# Side-chain changes in a nanobody designed against ThsB

The target was a Thoeris ThsB TIR-like domain-containing protein from *Phocaeicola*, possibly a single domain of it: MAKKKVYVCFDYDRDKHYKYLMEAWNANPNFEFLFNDKSPREIQSYNISVIKSCLTKKIKEANYTVVLAGKDANKLHKDAEKIGYKNWQNFEVAQSVENGNKLIVVNLPDSTDAPDECYGHGAIWAGKYSQENIIKGLDEAAKK

The starting binder was a nanobody of 112 residues: EVQLVESGGGLVQAGGSLRLSCVASGIILGNNELAWYRQPPGNERDWVATIYRSLTLYADSVKGRFTVSRDNAKNTLYLQMNSLEPEDTATYYCWDGVNWIWGQGTLVTVSS

Backbone model:
Amino acid sequence: MAKKKVYVCFDYDRDKHYKYLMEAWNANPNFEFLFNDKSPREIQSYNISVIKSCLTKKIKEANYTVVLAGKDANKLHKDAEKIGYKNWQNFEVAQSVENGNKLIVVNLPDSTDAPDECYGHGAIWAGKYSQENIIKGLDEAAKK
Amino acid sequence: EVQLVESGGGLVQAGGSLRLSCVASGIILGNNELAWYRQPPGNERDWVATIYRSLTLYADSVKGRFTVSRDNAKNTLYLQMNSLEPEDTATYYCWDGVNWIWGQGTLVTVSS
């Protein structure tokens, strides 16, 4: 029986340390957390379409998206016009919605804001970032 | 009655060092996810470093200069800050992510 796949969405430039923390939680029996192998910057160069394709590929492997909402959740990216969203985190949330992923949103310690794209799609607002709250939010989402 | 109290801040010349302490009372820090944040004057609070069990993580701006550690016998979280720069000027806060408790902060001023 395969674990349910959960894409983890965060501002890579500011909040990437949560990837390593959540990987350290990797004993959860019911959920497998998925992270992009490379950030938008590490994917390389200025080819926005390639970056979009890489990010979208990992999102499509999942049925759930956990959004780590930090203080840069709606910070305008220099390439926002080409991205089509304020920033890459908002792009990832929008792609998660398009793929039908259920959204679980938690606030990181430094913010009460969330990516604009989280609103209006039936997200589970699971409160403050913690292993307990994320798992509770995922369990709630799994019940439909 | 549950609190985190930071100490060790002060005025230091660029290139200098300070060690911050965060002493917990009413709770046991143990292997909790613990972090240091800082708030530069007129700015929002920024993440600095996290310790979780044996894992330590650092913001790019402090990596190689700052070291986070804890002493469970003293129920204390530490931040060793070396090669300080004026940009490190901030109020430093400790945070326990399990209990979601912040300290009151300790001011670090780095002069040029």

The site comprised a helical face of the target, including His17, Tyr20, Leu21 and Ala24, and loops bearing Trp25, Asn26, Lys71, Pro109, Asp110 and Tyr129. Numbering is sequential along each chain rather than by antibody convention. All structures and binding effects described here were computed, and none was measured. Each design was made from, and compared with, the best so far, termed the incumbent.

## L57R

For L57R, the predicted verdict was a greatly impaired binder. Leu57, in the binder's CDR2, had rested against the target's His17, Tyr20 and Leu21; with arginine, no reliable binding arrangement emerged. A long, charged side chain probably suited this largely nonpolar patch poorly.

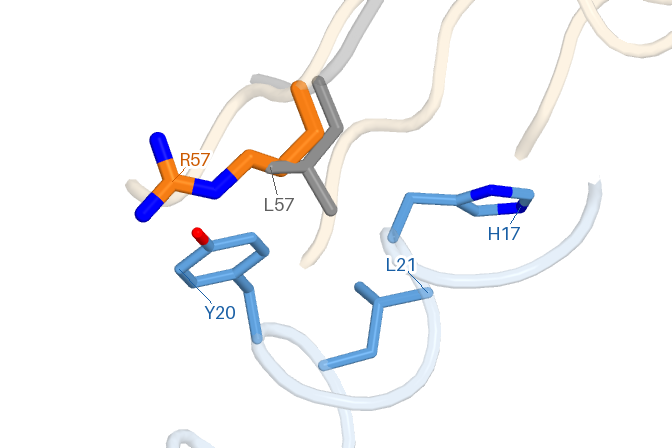
L57R, with the old side chain in gray, the new one in orange and target His17, Tyr20 and Leu21 in blue. Only one of the repeated predictions is pictured each time, with dashes for its possible hydrogen bonds; the text counts only contacts that most of the models share.

## Y52F

Y52F was predicted to make the nanobody bind better, and it was carried forward. In CDR2, phenylalanine kept the tyrosine's contacts with target Leu21, Ala24 and Trp25. The hydroxyl had formed no hydrogen bond to the target, so its removal plausibly spared the cost of burying a polar group.

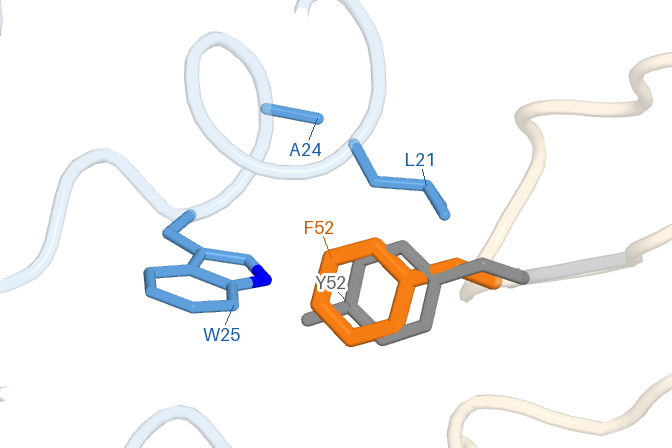
Y52F beside target Leu21, Ala24 and Trp25.

## L57I

L57I seemed to hurt predicted binding. Isoleucine still met target Tyr20 and Leu21 but no longer reached His17. Because the two side chains are isomers, the result suggested that shape mattered here as well as hydrophobicity.

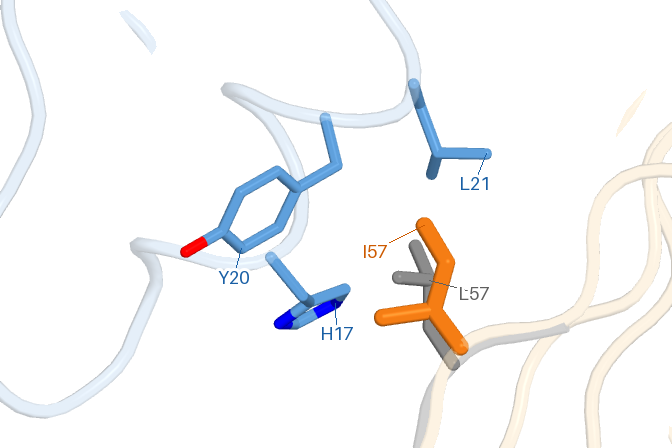
L57I beside target His17, Tyr20 and Leu21.

## T50W

The T50W design was computed to be a much poorer binder. Thr50 of CDR2 had touched target Leu21, whereas the tryptophan variant could not be placed with confidence. The indole was probably too large for the space a threonine had filled.

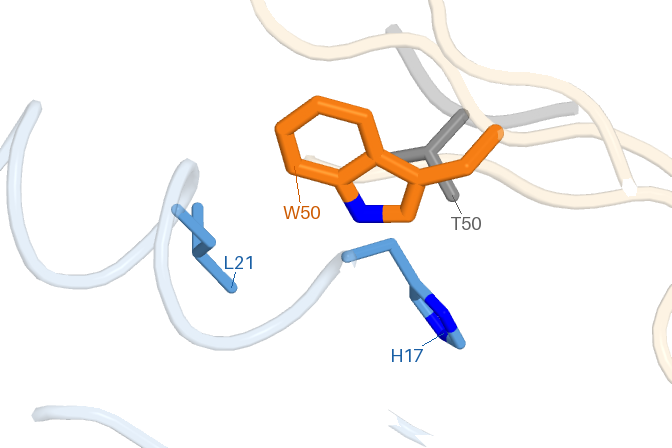
T50W beside target His17 and Leu21.

## W95V

W95V made the modelled binding far worse. Trp95, in CDR3, had lain against target Pro109, and valine left the complex without a dependable geometry. Aromatic rings stack well on proline, and a small branched side chain presumably could not replace that surface.

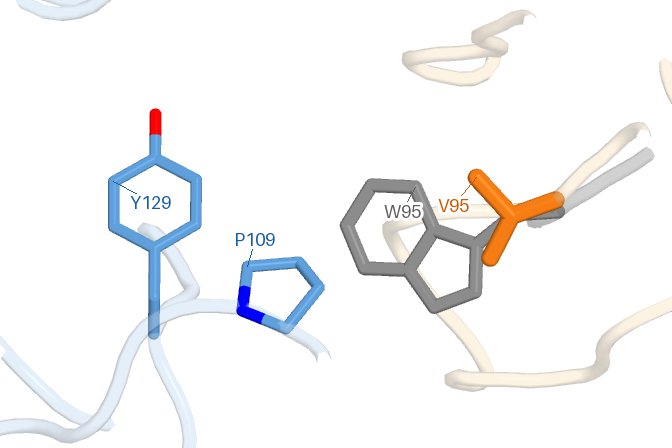
W95V beside target Pro109 and Tyr129.

## L57Y

L57Y appeared to harm predicted binding severely. Leucine's fit against target His17, Tyr20 and Leu21 gave way to an uncertain complex. A rigid ring with a polar tip may have been hard to accommodate against the helix.

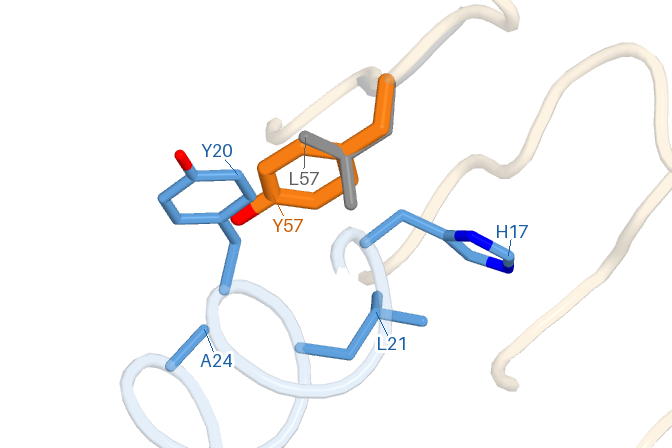
L57Y beside target His17, Tyr20, Leu21 and Ala24.

## L57R with Phe52 present

Made on the Y52F incumbent, L57R gave a greatly impaired binder in the prediction. Again, no trustworthy arrangement replaced the leucine's contacts with target His17, Tyr20 and Leu21, so the change at binder position 52 had not made arginine tolerable.

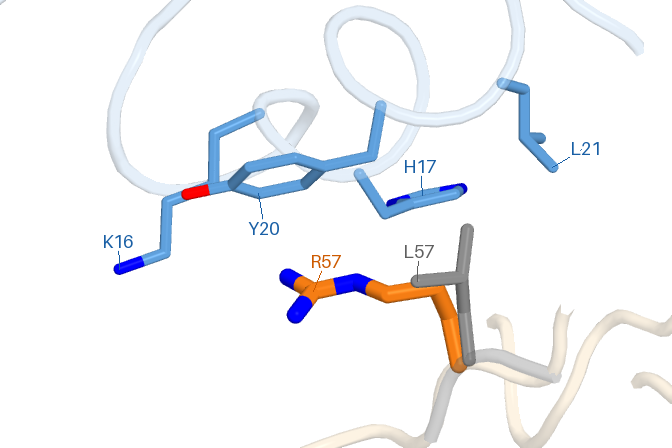
L57R beside target Lys16, His17, Tyr20 and Leu21.

## L55R

L55R was expected to make the nanobody bind much worse. In the incumbent, Leu55 of CDR2 leaned on target Leu21; with arginine, the binder's placement became unreliable. A charged group was probably a poor substitute in a contact between aliphatic side chains.

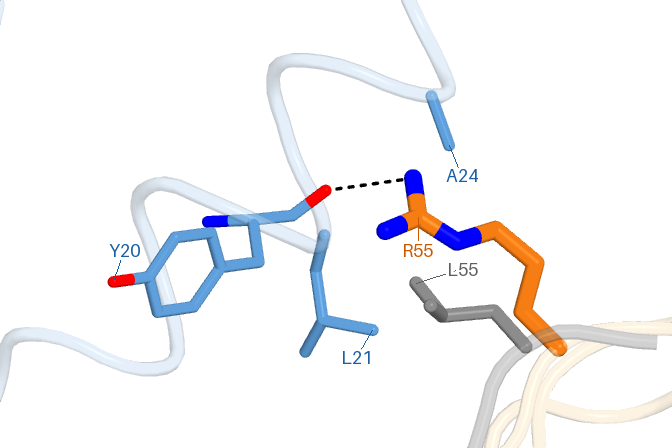
L55R beside target Tyr20, Leu21 and Ala24.

## L55F

L55F seemed very damaging to modelled binding. Phenylalanine retained target Leu21 and added Tyr20 and Ala24, while binder Glu44 gained a salt bridge to target Arg14. These contacts did not explain the decline, and showed that a broader footprint need not be a better one.

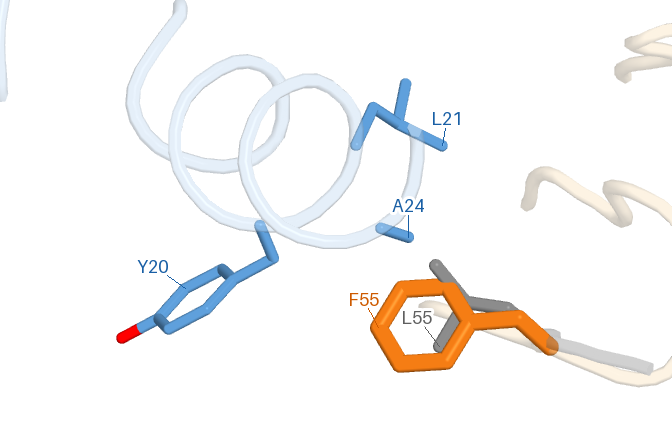
L55F beside target Tyr20, Leu21 and Ala24.

## L34N

The predicted verdict on L34N was an improved binder, and it joined Y52F in the incumbent. Neither leucine nor asparagine at this CDR1 position touched the target consistently, although framework Tyr37 gained contact with target Asp110. Any benefit was probably indirect, perhaps through the positioning of nearby binder residues.

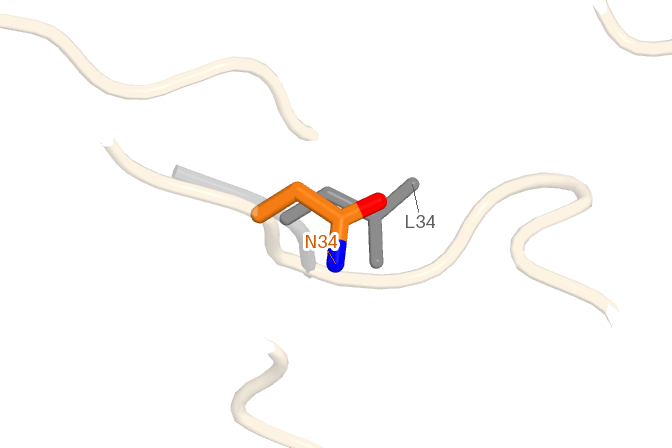
L34N, with no target residue close enough to be drawn.

## W100D

W100D made the computed binding worse. Trp100 of CDR3 had spanned target Leu108, Pro109, Lys128 and Tyr129, of which aspartate retained only Lys128. Binder Arg53 also lost its hydrogen bond to target Asn26. A short carboxylate presumably could not cover this broad surface as the indole had.

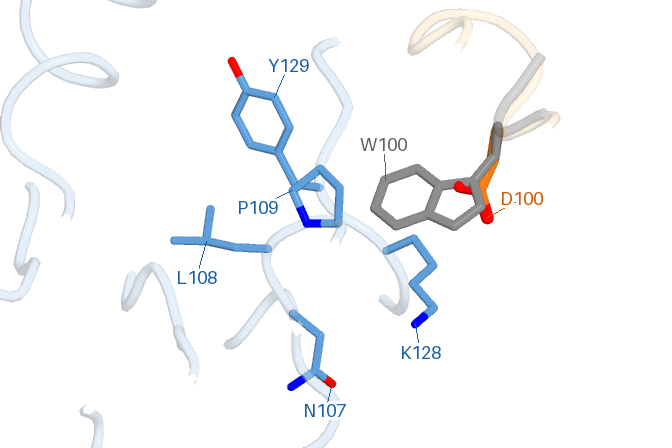
W100D beside target Asn107, Leu108, Pro109, Lys128 and Tyr129.

## L57H

L57H appeared to weaken predicted binding sharply. Histidine met the same target residues as leucine, His17, Tyr20 and Leu21, but the binder's Leu55 lost its hold on Leu21. Together, the substitutions at position 57 suggested a need for both leucine's shape and its nonpolar character.

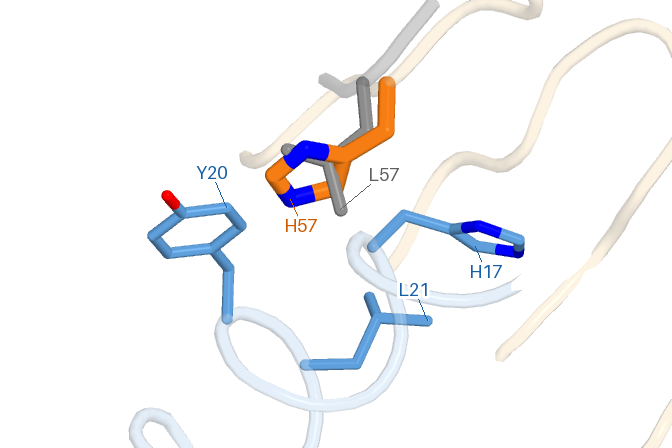
L57H beside target His17, Tyr20 and Leu21.

## R53I

R53I was modelled as a much poorer binder. Arg53, in CDR2, had hydrogen-bonded to target Asn26 and the backbone of Ala24, whereas isoleucine made no lasting contact. This edge of the site seemed to call for a long hydrogen-bond donor.

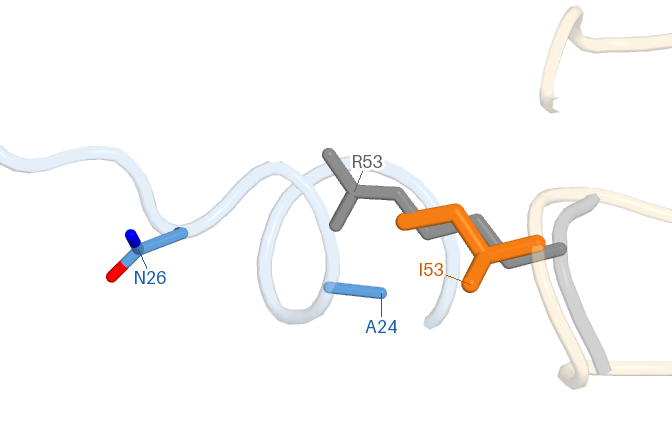
R53I beside target Ala24 and Asn26.

## E33T

E33T was predicted to make the nanobody bind far worse. Glu33 of CDR1 had touched target Leu21 and Tyr129 and hydrogen-bonded to the latter; with threonine, no convincing complex was obtained. The shorter side chain probably could not bridge helix and loop.

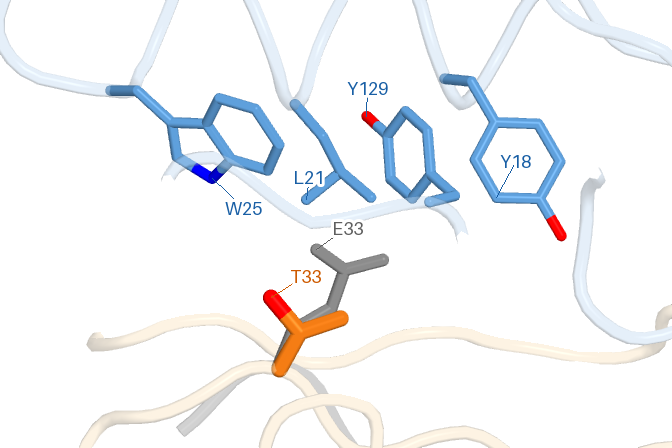
E33T beside target Tyr18, Leu21, Trp25 and Tyr129.

## G97Q

G97Q seemed to help predicted binding greatly, and it entered the incumbent. Gly97 of CDR3 had made no persistent contact, whereas glutamine lay along target Tyr129 and hydrogen-bonded to its backbone, plausibly filling unused space.

The framework contacts also shifted. Binder Glu44 and Arg45 gained salt bridges to target Arg14 and Asp110, respectively, although Glu44 approached the like-charged target Asp72. Binder Tyr37 lost its hydrogen bond to Tyr18 and its contact with Asp110, and binder Asp46 lost its salt bridge to Lys71. The gain could therefore not be assigned to the glutamine's own contacts alone.

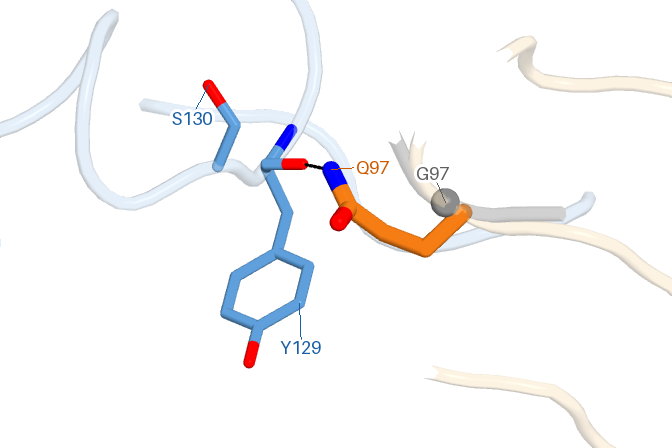
G97Q beside target Tyr129 and Ser130.

## W100Q

For W100Q, the computed verdict was a severely impaired binder. Glutamine kept target Lys128 and hydrogen-bonded to the Tyr129 backbone, but gave up the indole's packing against Leu108, Pro109 and Tyr129, while binder Gln97 lost its own bond to that backbone. New contacts from binder Arg45 to Asp110 and Trp95 to Tyr129, and the separation of Glu44 from Asp72, evidently did not compensate.

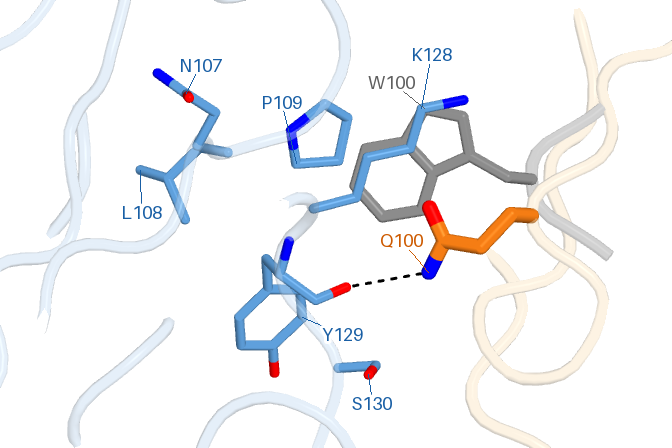
W100Q beside target Asn107, Leu108, Pro109, Lys128, Tyr129 and Ser130.

## R53Y

R53Y made the predicted binding worse. In this incumbent, Arg53 hydrogen-bonded to the backbone of target Ala24, and tyrosine formed no stable contact in its place, although binder Asp60 gained a salt bridge to target Lys16. As with isoleucine, the loss of arginine's flexible donor group was the likely cause.

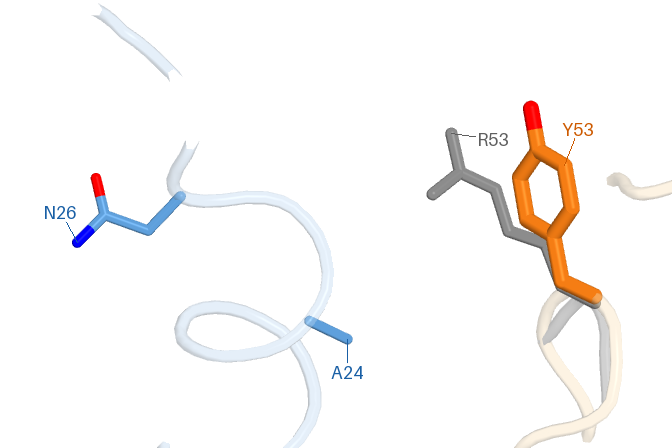
R53Y beside target Ala24 and Asn26.

## W100A

W100A appeared to hurt modelled binding badly. Alanine only grazed target Lys128 and lost Leu108, Pro109 and Tyr129. As with W100Q, binder Trp95 gained Tyr129 and Glu44 parted from Asp72, but Gln97 lost its backbone hydrogen bond. Every replacement of Trp100 thus pointed to the value of its large aromatic surface.

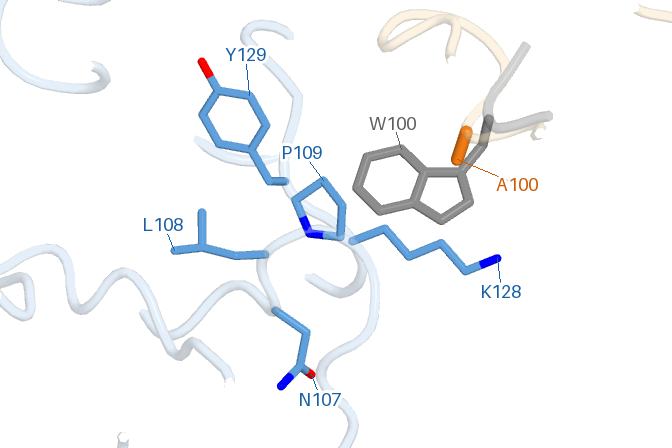
W100A beside target Asn107, Leu108, Pro109, Lys128 and Tyr129.

## The resulting design and the target's preferences

The best design carried L34N/Y52F/G97Q. It was predicted to bind far better than the starting nanobody, with a confidently modelled interface.

Its sequence was: EVQLVESGGGLVQAGGSLRLSCVASGIILGNNENAWYRQPPGNERDWVATIFRSLTLYADSVKGRFTVSRDNAKNTLYLQMNSLEPEDTATYYCWDQVNWIWGQGTLVTVSS

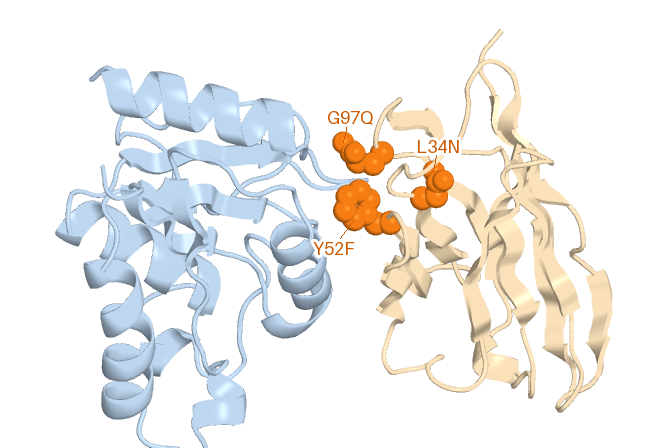
The final complex, with the target in pale blue, the binder in pale orange and the side chains that differ from the start as orange spheres.

Along the target helix around Leu21, the predictions favored closely fitted, mostly nonpolar binder side chains: a compact threonine at 50, phenylalanine at 52 and leucines at 55 and 57. At the helix's end, they favored Arg53 as a donor to the Ala24 backbone. Against the target's Pro109 and Tyr129 loops, they favored tryptophans at binder positions 95 and 100, with Glu33 and Gln97 as polar side chains long enough to hydrogen-bond to Tyr129. Asparagine was preferred to leucine at 34, despite lacking direct contact. Framework salt bridges to target Arg14 and Asp110 completed the modelled interface but were not tested by mutation.

The changes to avoid, according to these predictions, were added bulk at 50, arginine or rings at 55 and 57, even an isomer of leucine at 57, shorter side chains at 33, 95 and 100, and replacement of Arg53 by isoleucine or tyrosine.